User: The target is an SCP domain-containing protein.

Target sequence: MTSRFSACVLAVLHFCCSSDSYEPPTLPDVGDPKFIEECVRTHNRFRSEVNPAASNMLYMSWDPDLATTAKAWAKKCLFKHNTYLKEPGQAHPKFTSVGENLWTGSISIFTVQGAITSWHDEVNAYNYATSNCRGACGHYTQIVWATSYKVGCAVHFCPSVAYSSITNAAHFICNYGPA

Starting binder sequence: LSRADRIADRVFELLNKGRLSRSELEELSRLAKELDRELKKLYEETGNEFYRMWRDFANTVRRGARGMIKNGIKQFLLTVYTDEGRQVYHIVEQ

A model of the two together, with the target as the first chain:
Amino acid sequence: MTSRFSACVLAVLHFCCSSDSYEPPTLPDVGDPKFIEECVRTHNRFRSEVNPAASNMLYMSWDPDLATTAKAWAKKCLFKHNTYLKEPGQAHPKFTSVGENLWTGSISIFTVQGAITSWHDEVNAYNYATSNCRGACGHYTQIVWATSYKVGCAVHFCPSVAYSSITNAAHFICNYGPA
Amino acid sequence: LSRADRIADRVFELLNKGRLSRSELEELSRLAKELDRELKKLYEETGNEFYRMWRDFANTVRRGARGMIKNGIKQFLLTVYTDEGRQVYHIVEQ
Repeated sequence: MTSRFSACVLAVLHFCCSSDSYEPPTLPDVGDPKFIEECVRTHNRFRSEVNPAASNMLYMSWDPDLATTAKAWAKKCLFKHNTYLKEPGQAHPKFTSVGENLWTGSISIFTVQGAITSWHDEVNAYNYATSNCRGACGHYTQIVWATSYKVGCAVHFCPSVAYSSITNAAHFICNYGPA
Repeated sequence: LSRADRIADRVFELLNKGRLSRSELEELSRLAKELDRELKKLYEETGNEFYRMWRDFANTVRRGARGMIKNGIKQFLLTVYTDEGRQVYHIVEQ
């Protein structure tokens, strides 16, 4: 049996002023050009901001097969990593190593930029908590992994999310190749 | 279930509800304080550093609630970082 208190946790508080939000039927589809552009642009912005600059940082571009994988997993409404990422050919026709970042939150505050920023902001926690929360920094490293050059993301409305207490959720997943 | 687990269950129930009355914000503040107190006992009994991390969580929740109660703050986001990913709660007063 595992208590929630037997796992690593970090909580960050923001006093925000904005409540621009989606409604369930207005969450973007994986084919939505604005969604695609925002996902790609936000990832590449953070990749360009790495200090010191990485001369070998590949430009990350959209992959529809990764996005399809992300959507299929998001529809299951599970706050856990996709178990098919380890199965050859299941996650992507070419990549045998596929990475993943998960975000779930109230649909009222979901934005693509906010979700990706929350993964990137681990860089601040990484230096502080490296001895105690090493796994919690994997989301940042996936975004800035120099040889990962493909991304596909999806968001799905989940009335509830298993392995999480969150309800009425935007459940947002990005998959990466190669990991 | 431990007392800390029962308190935490109610804390997460309120965080997930998100649209809280003034009385529910005050309950959240009280529960966060009680959770910290219970986690302090568990930390002192076991030395397990995970309890210290969860005390920090409890105190962060309390700061959010008290900001809304005492300082006129209208809403807050609480981002919970775990190995699996990000869980973001949005609290507003209704």

All structures and binding effects discussed here are computed predictions rather than experimental measurements.

What happens in the first trial, changing the binder's asparagine 16 to glutamate?

Reply: It comes out far behind in the prediction. Asn16, in the first helix, lies against the target's Ile166 and Thr167 and hydrogen-bonds to Thr167, including its backbone. The variant has no reliable pose, perhaps because glutamate is longer, charged and unable to donate hydrogen bonds.

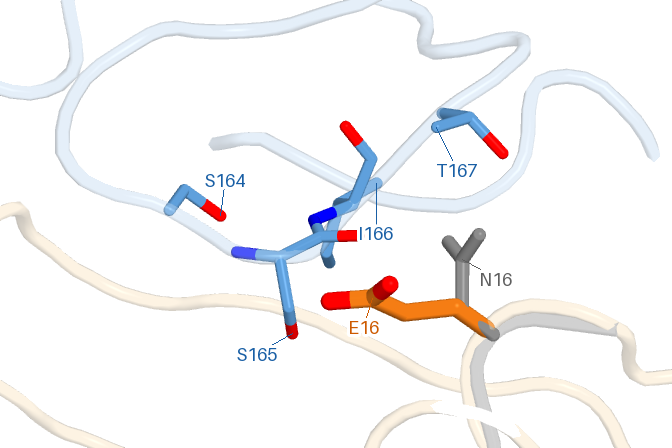
Asparagine 16 to glutamate, overlaid on the earlier pose near Ser164 to Thr167, with the old side chain gray, the new one orange and target residues blue. In every panel, a dashed line is a polar contact in that particular model; the text follows the consensus of the predictions, so the two can differ.

User: What about leucine 77 to serine, in the first strand?

Reply: This outperforms the starting design in silico and becomes the parent sequence. Serine keeps the backbone hydrogen bond to the target's His14 but gives up leucine's contacts with Cys16 and Ile109. The binder's Tyr81 also loses touch with the target's Glu122. These losses do not explain the gain.

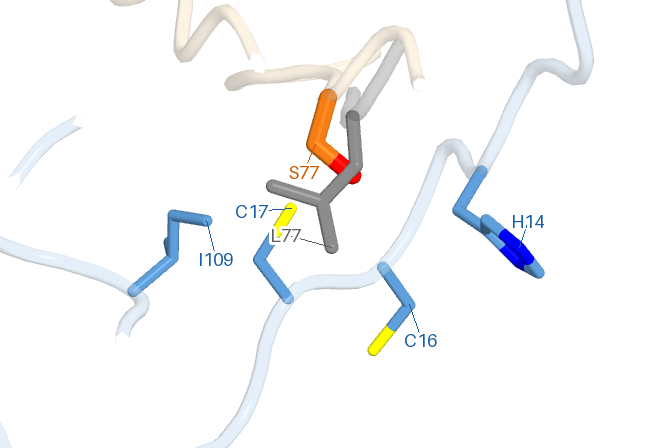
Leucine 77 to serine, with the target's His14, Cys16, Cys17 and Ile109.

User: And glycine 85 to phenylalanine, in the second strand?

Reply: By the model, it is much less likely to bind. Gly85 only grazes the target's Phe79, Leu102 and His139, and the variant cannot be placed with confidence. There may be no room for a ring, or the backbone may need glycine's flexibility.

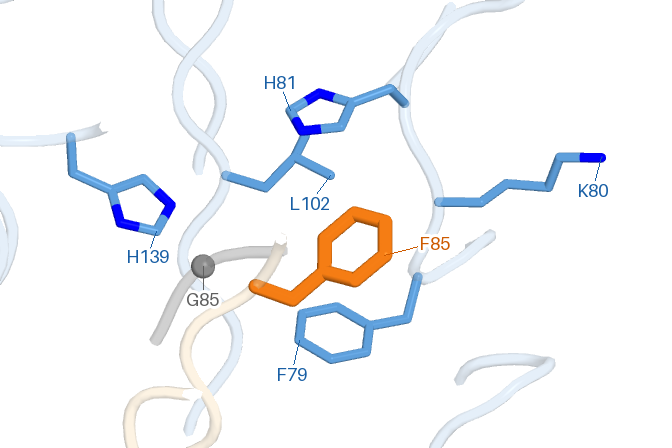
Glycine 85 to phenylalanine, near the target's Phe79, Leu102 and His139.

User: How does glutamine 75 to glutamate fare together with glutamine 87 to glutamate?

Reply: The pair underperforms the parent sequence in silico. In the first strand, position 75 trades the target's Cys17 for Cys16 and a hydrogen bond to the Ser18 backbone. In the second, position 87 keeps the target's Phe79 and its hydrogen bond to Ser164 but loses Ile166. Charge may suit those nonpolar neighbors poorly, though neither substitution can be singled out.

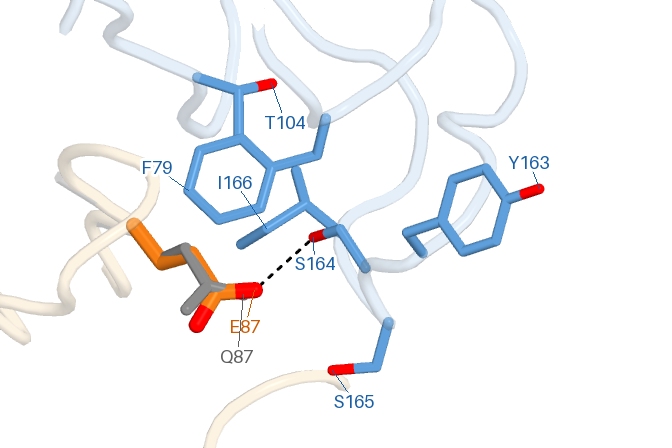
Glutamine 87 to glutamate, with the target's Phe79, Ser164 and Ile166.

User: What does glycine 85 to glutamate do?

Reply: A much weaker binder is expected, with no dependable pose. Both an aromatic and an acidic replacement disrupt the modelled complex, suggesting that the spot beside the target's Phe79, Leu102 and His139 needs glycine's small size or backbone freedom.

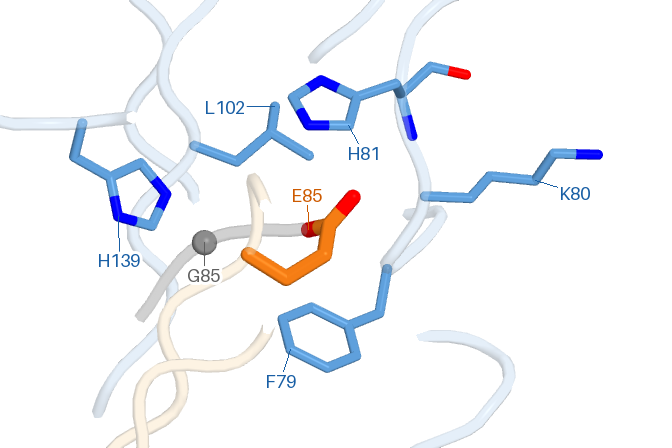
Glycine 85 to glutamate, near the target's Phe79, Leu102 and His139.

User: And its neighbor, arginine 86 to tryptophan?

Reply: The prediction puts it far behind. Arg86 pairs its backbone with the target's Leu102 and Thr104, rests against Trp103, Ser118 and Trp119, hydrogen-bonds to the Ser118 backbone and forms a salt bridge with Glu122. Tryptophan yields no trustworthy pose, plausibly because its rigid rings cannot reach those polar partners in the same way.

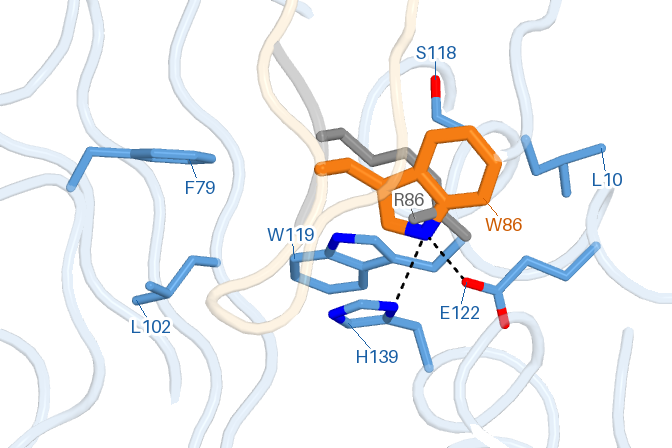
Arginine 86 to tryptophan, with the target's Ser118, Trp119 and Glu122.

User: What about glutamate 84 to aspartate, in the loop between the strands?

Reply: It underperforms badly in silico. Glu84 lies against the target's Phe79 and hydrogen-bonds with His81, while the variant has no convincing placement. The charge is unchanged, so the shorter reach or altered loop geometry is the likely cause.

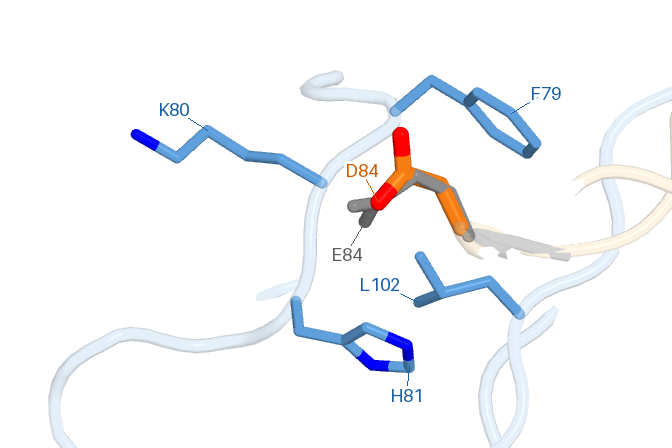
Glutamate 84 to aspartate, beside the target's Phe79 and His81.

User: How does arginine 86 to lysine turn out?

Reply: The model makes it far less likely to bind and finds no reliable pose. Positive charge near the target's Glu122 is apparently not enough. Lysine's single amine may fail to engage both Ser118 and Glu122 as arginine's branched tip does.

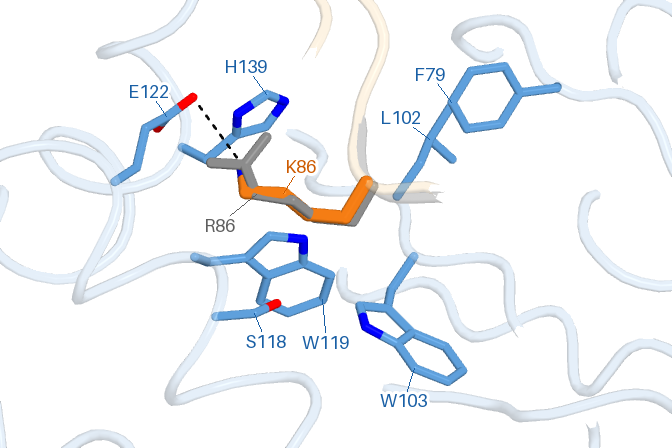
Arginine 86 to lysine, with the target's Ser118, Trp119 and Glu122.

User: What of phenylalanine 50 to asparagine, with leucine 78 to isoleucine?

Reply: They come out about level in the prediction, so the parent sequence stays. In the third helix, Phe50 covers the target's Ser6, Ala7 and Cys8, whereas asparagine hydrogen-bonds to the backbone of Phe5 and Ser6. In the first strand, position 78 shifts from the target's Ala11 to Leu13. Both substitutions may be tolerated, or their effects may cancel.

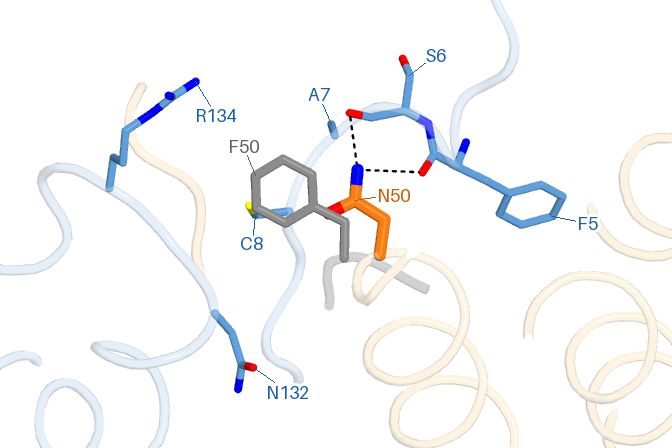
Phenylalanine 50 to asparagine, near the target's Phe5 to Cys8.

User: And leucine 78 to tyrosine?

Reply: This is expected to be a far weaker binder. Tyrosine also moves from the target's Ala11 to Leu13, and the binder's Phe57 loses the target's Val9. Since isoleucine makes the same shift, tyrosine's bulk or hydroxyl is the likelier problem.

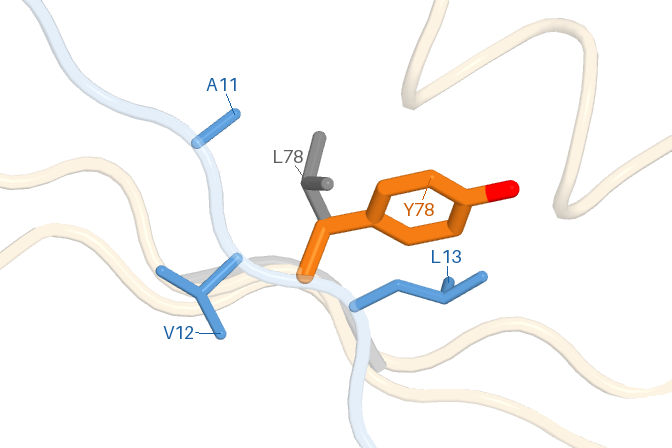
Leucine 78 to tyrosine, with the target's Ala11, Val12 and Leu13.

User: What happens with glutamine 75 to glutamate plus serine 77 to histidine?

Reply: Together they fall far behind in the prediction. Glu75 exchanges contact with the target's Cys17 for a hydrogen bond to Ser18. His77 keeps the backbone bond to the target's His14 and reaches Ile109, as leucine did. Elsewhere, the binder's Tyr89 loses its hydrogen bond to the target's Ser165. A small residue may suit position 77 best, but this trial does not isolate it.

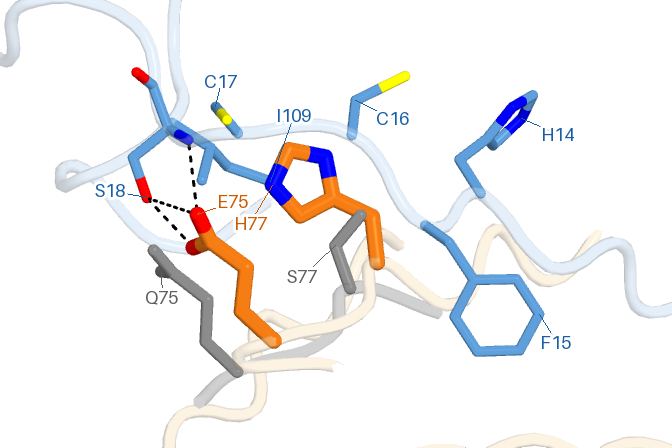
Serine 77 to histidine and glutamine 75 to glutamate, near the target's His14 to Ser18 and Ile109.

User: And glutamine 75 to leucine on its own?

Reply: In silico, it underperforms by a wide margin. Leucine leaves the target's Cys17 to lie against Cys16 and form a backbone hydrogen bond with it. The binder's Met53 and Tyr81 lose the target's Asn132 and Ala125, respectively. A neutral polar side chain may be preferred here, though the contacts leave the size of the drop unexplained.

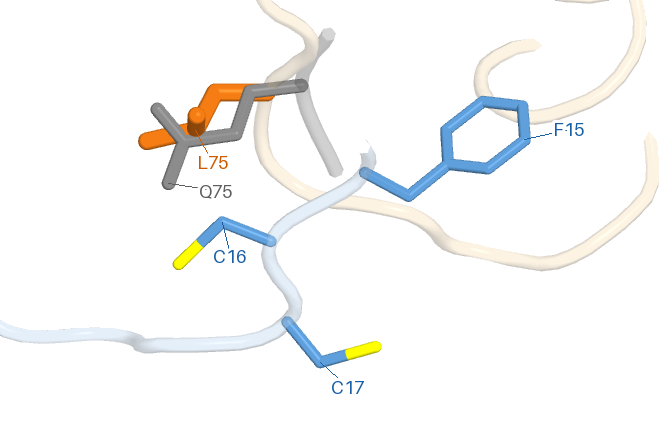
Glutamine 75 to leucine, with the target's Phe15, Cys16 and Cys17.

User: How about phenylalanine 50 to valine with glutamine 87 to isoleucine?

Reply: This pair is more likely to bind, by the model, and both substitutions enter the parent sequence. Val50 touches the target's Phe5 instead of Ser6 to Cys8. Ile87 gives up the hydrogen bond to the target's Ser164, keeps Phe79 and Ile166, and adds Thr104. Isoleucine favors strands and plausibly suits this largely nonpolar patch, but the credit cannot be divided.

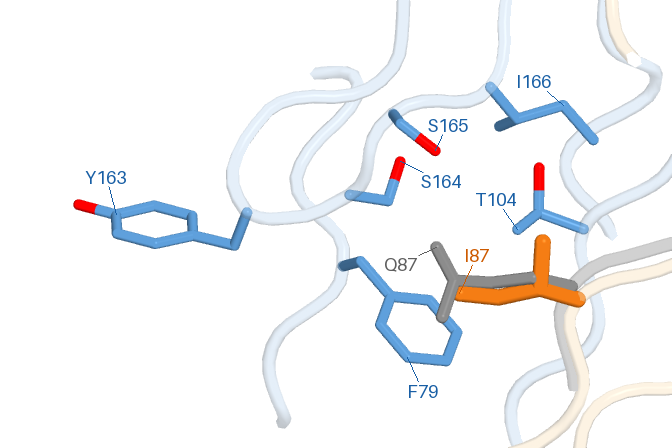
Glutamine 87 to isoleucine, with the target's Phe79, Thr104, Ser164 and Ile166.

User: What does arginine 86 to glutamine do?

Reply: It comes out ahead in the prediction and is carried forward. Gln86 keeps the backbone pairing with the target's Leu102 and Thr104 and the contact with Trp119. It loses Trp103 and the salt bridge, but hydrogen-bonds to both Ser118 and Glu122. Considering tryptophan and lysine too, the site seems to reward a flexible side chain with a branched polar tip, charged or not.

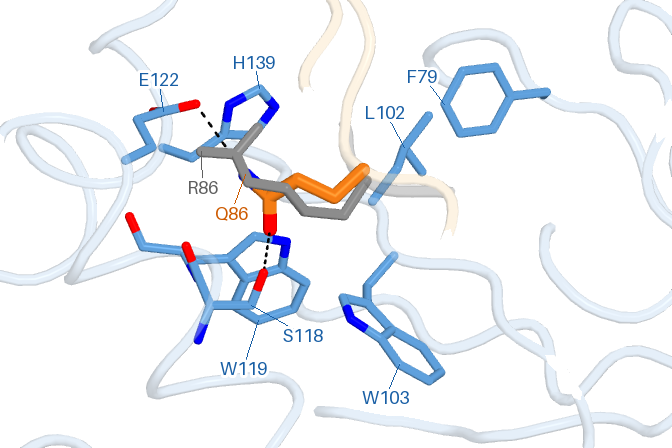
Arginine 86 to glutamine, with the target's Ser118, Trp119 and Glu122.

User: And valine 50 to proline?

Reply: Predicted binding is essentially unchanged, and valine stays. Proline keeps the target's Ser6 but loses Phe5. The binder's Asp5 lets go of the target's Ser3 and Phe5, while its Trp54 gains a hydrogen bond to the target's Arg4 backbone. This region seems able to rearrange at little cost.

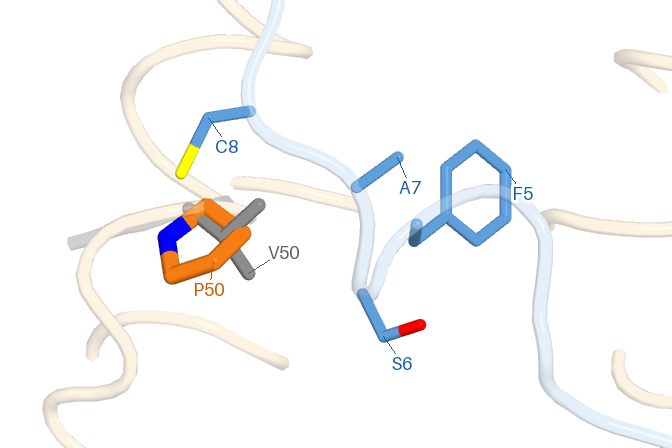
Valine 50 to proline, near the target's Phe5 to Cys8.

User: What about aspartate 83 to glutamate?

Reply: It performs about the same in silico and is not kept. This loop residue only brushes the target's His81, Gly135, Ala136 and His139, and glutamate just skims the two histidines. With so little contact, length probably matters little.

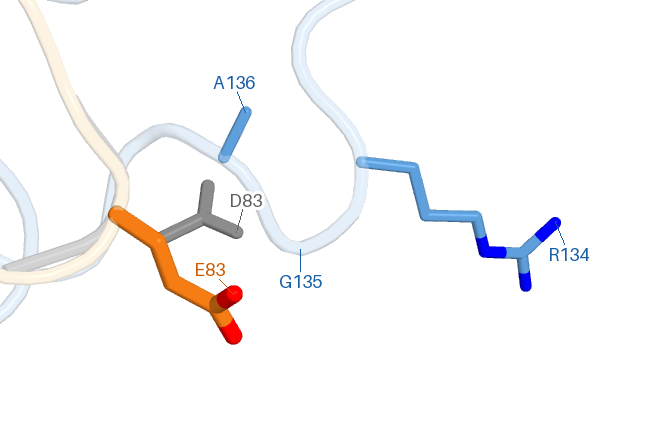
Aspartate 83 to glutamate, near the target's Arg134, Gly135 and Ala136.

User: Which design is best overall, and what does this target want?

Reply: The best combines Val50, Ser77, Gln86 and Ile87. It comes out far ahead of the start in the prediction, with a confidently modelled interface.

Its sequence: LSRADRIADRVFELLNKGRLSRSELEELSRLAKELDRELKKLYEETGNEVYRMWRDFANTVRRGARGMIKNGIKQFSLTVYTDEGQIVYHIVEQ

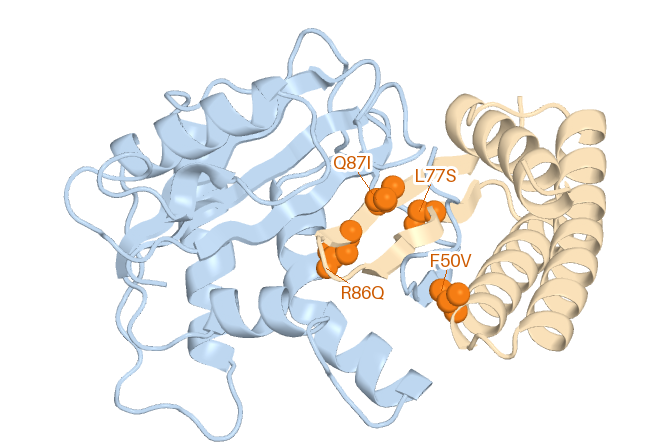
The whole final complex, with the target pale blue, the binder pale orange and side chains that differ from the start as orange spheres.

The predictions favor two strands that pair with the target's backbone: binder residues 77, 79 and 81 along the target's Leu10 to His14, and 86 and 88 along Leu102 to Ser106. On the helices, the binder's Leu39, Tyr51 and Trp54 surround the target's Phe5, and Asp9 forms a salt bridge with the target's Arg4, though these positions are not varied.

Among the binder positions tested, the model prefers asparagine at 16, glutamine at 75, a small serine at 77 and an aliphatic residue at 78. It favors glutamate at 84, glycine at 85 and glutamine at 86, with arginine second. Isoleucine at 87 looks suitable, though it is only tested alongside Val50. Positions 50 and 83 appear tolerant.

The predictions argue against glutamate at 16, leucine at 75, tyrosine at 78, shortening Glu84, replacing Gly85, and lysine or tryptophan at 86. Glutamate at 75 or 87 and histidine at 77 are also suspect, on the evidence of paired substitutions only.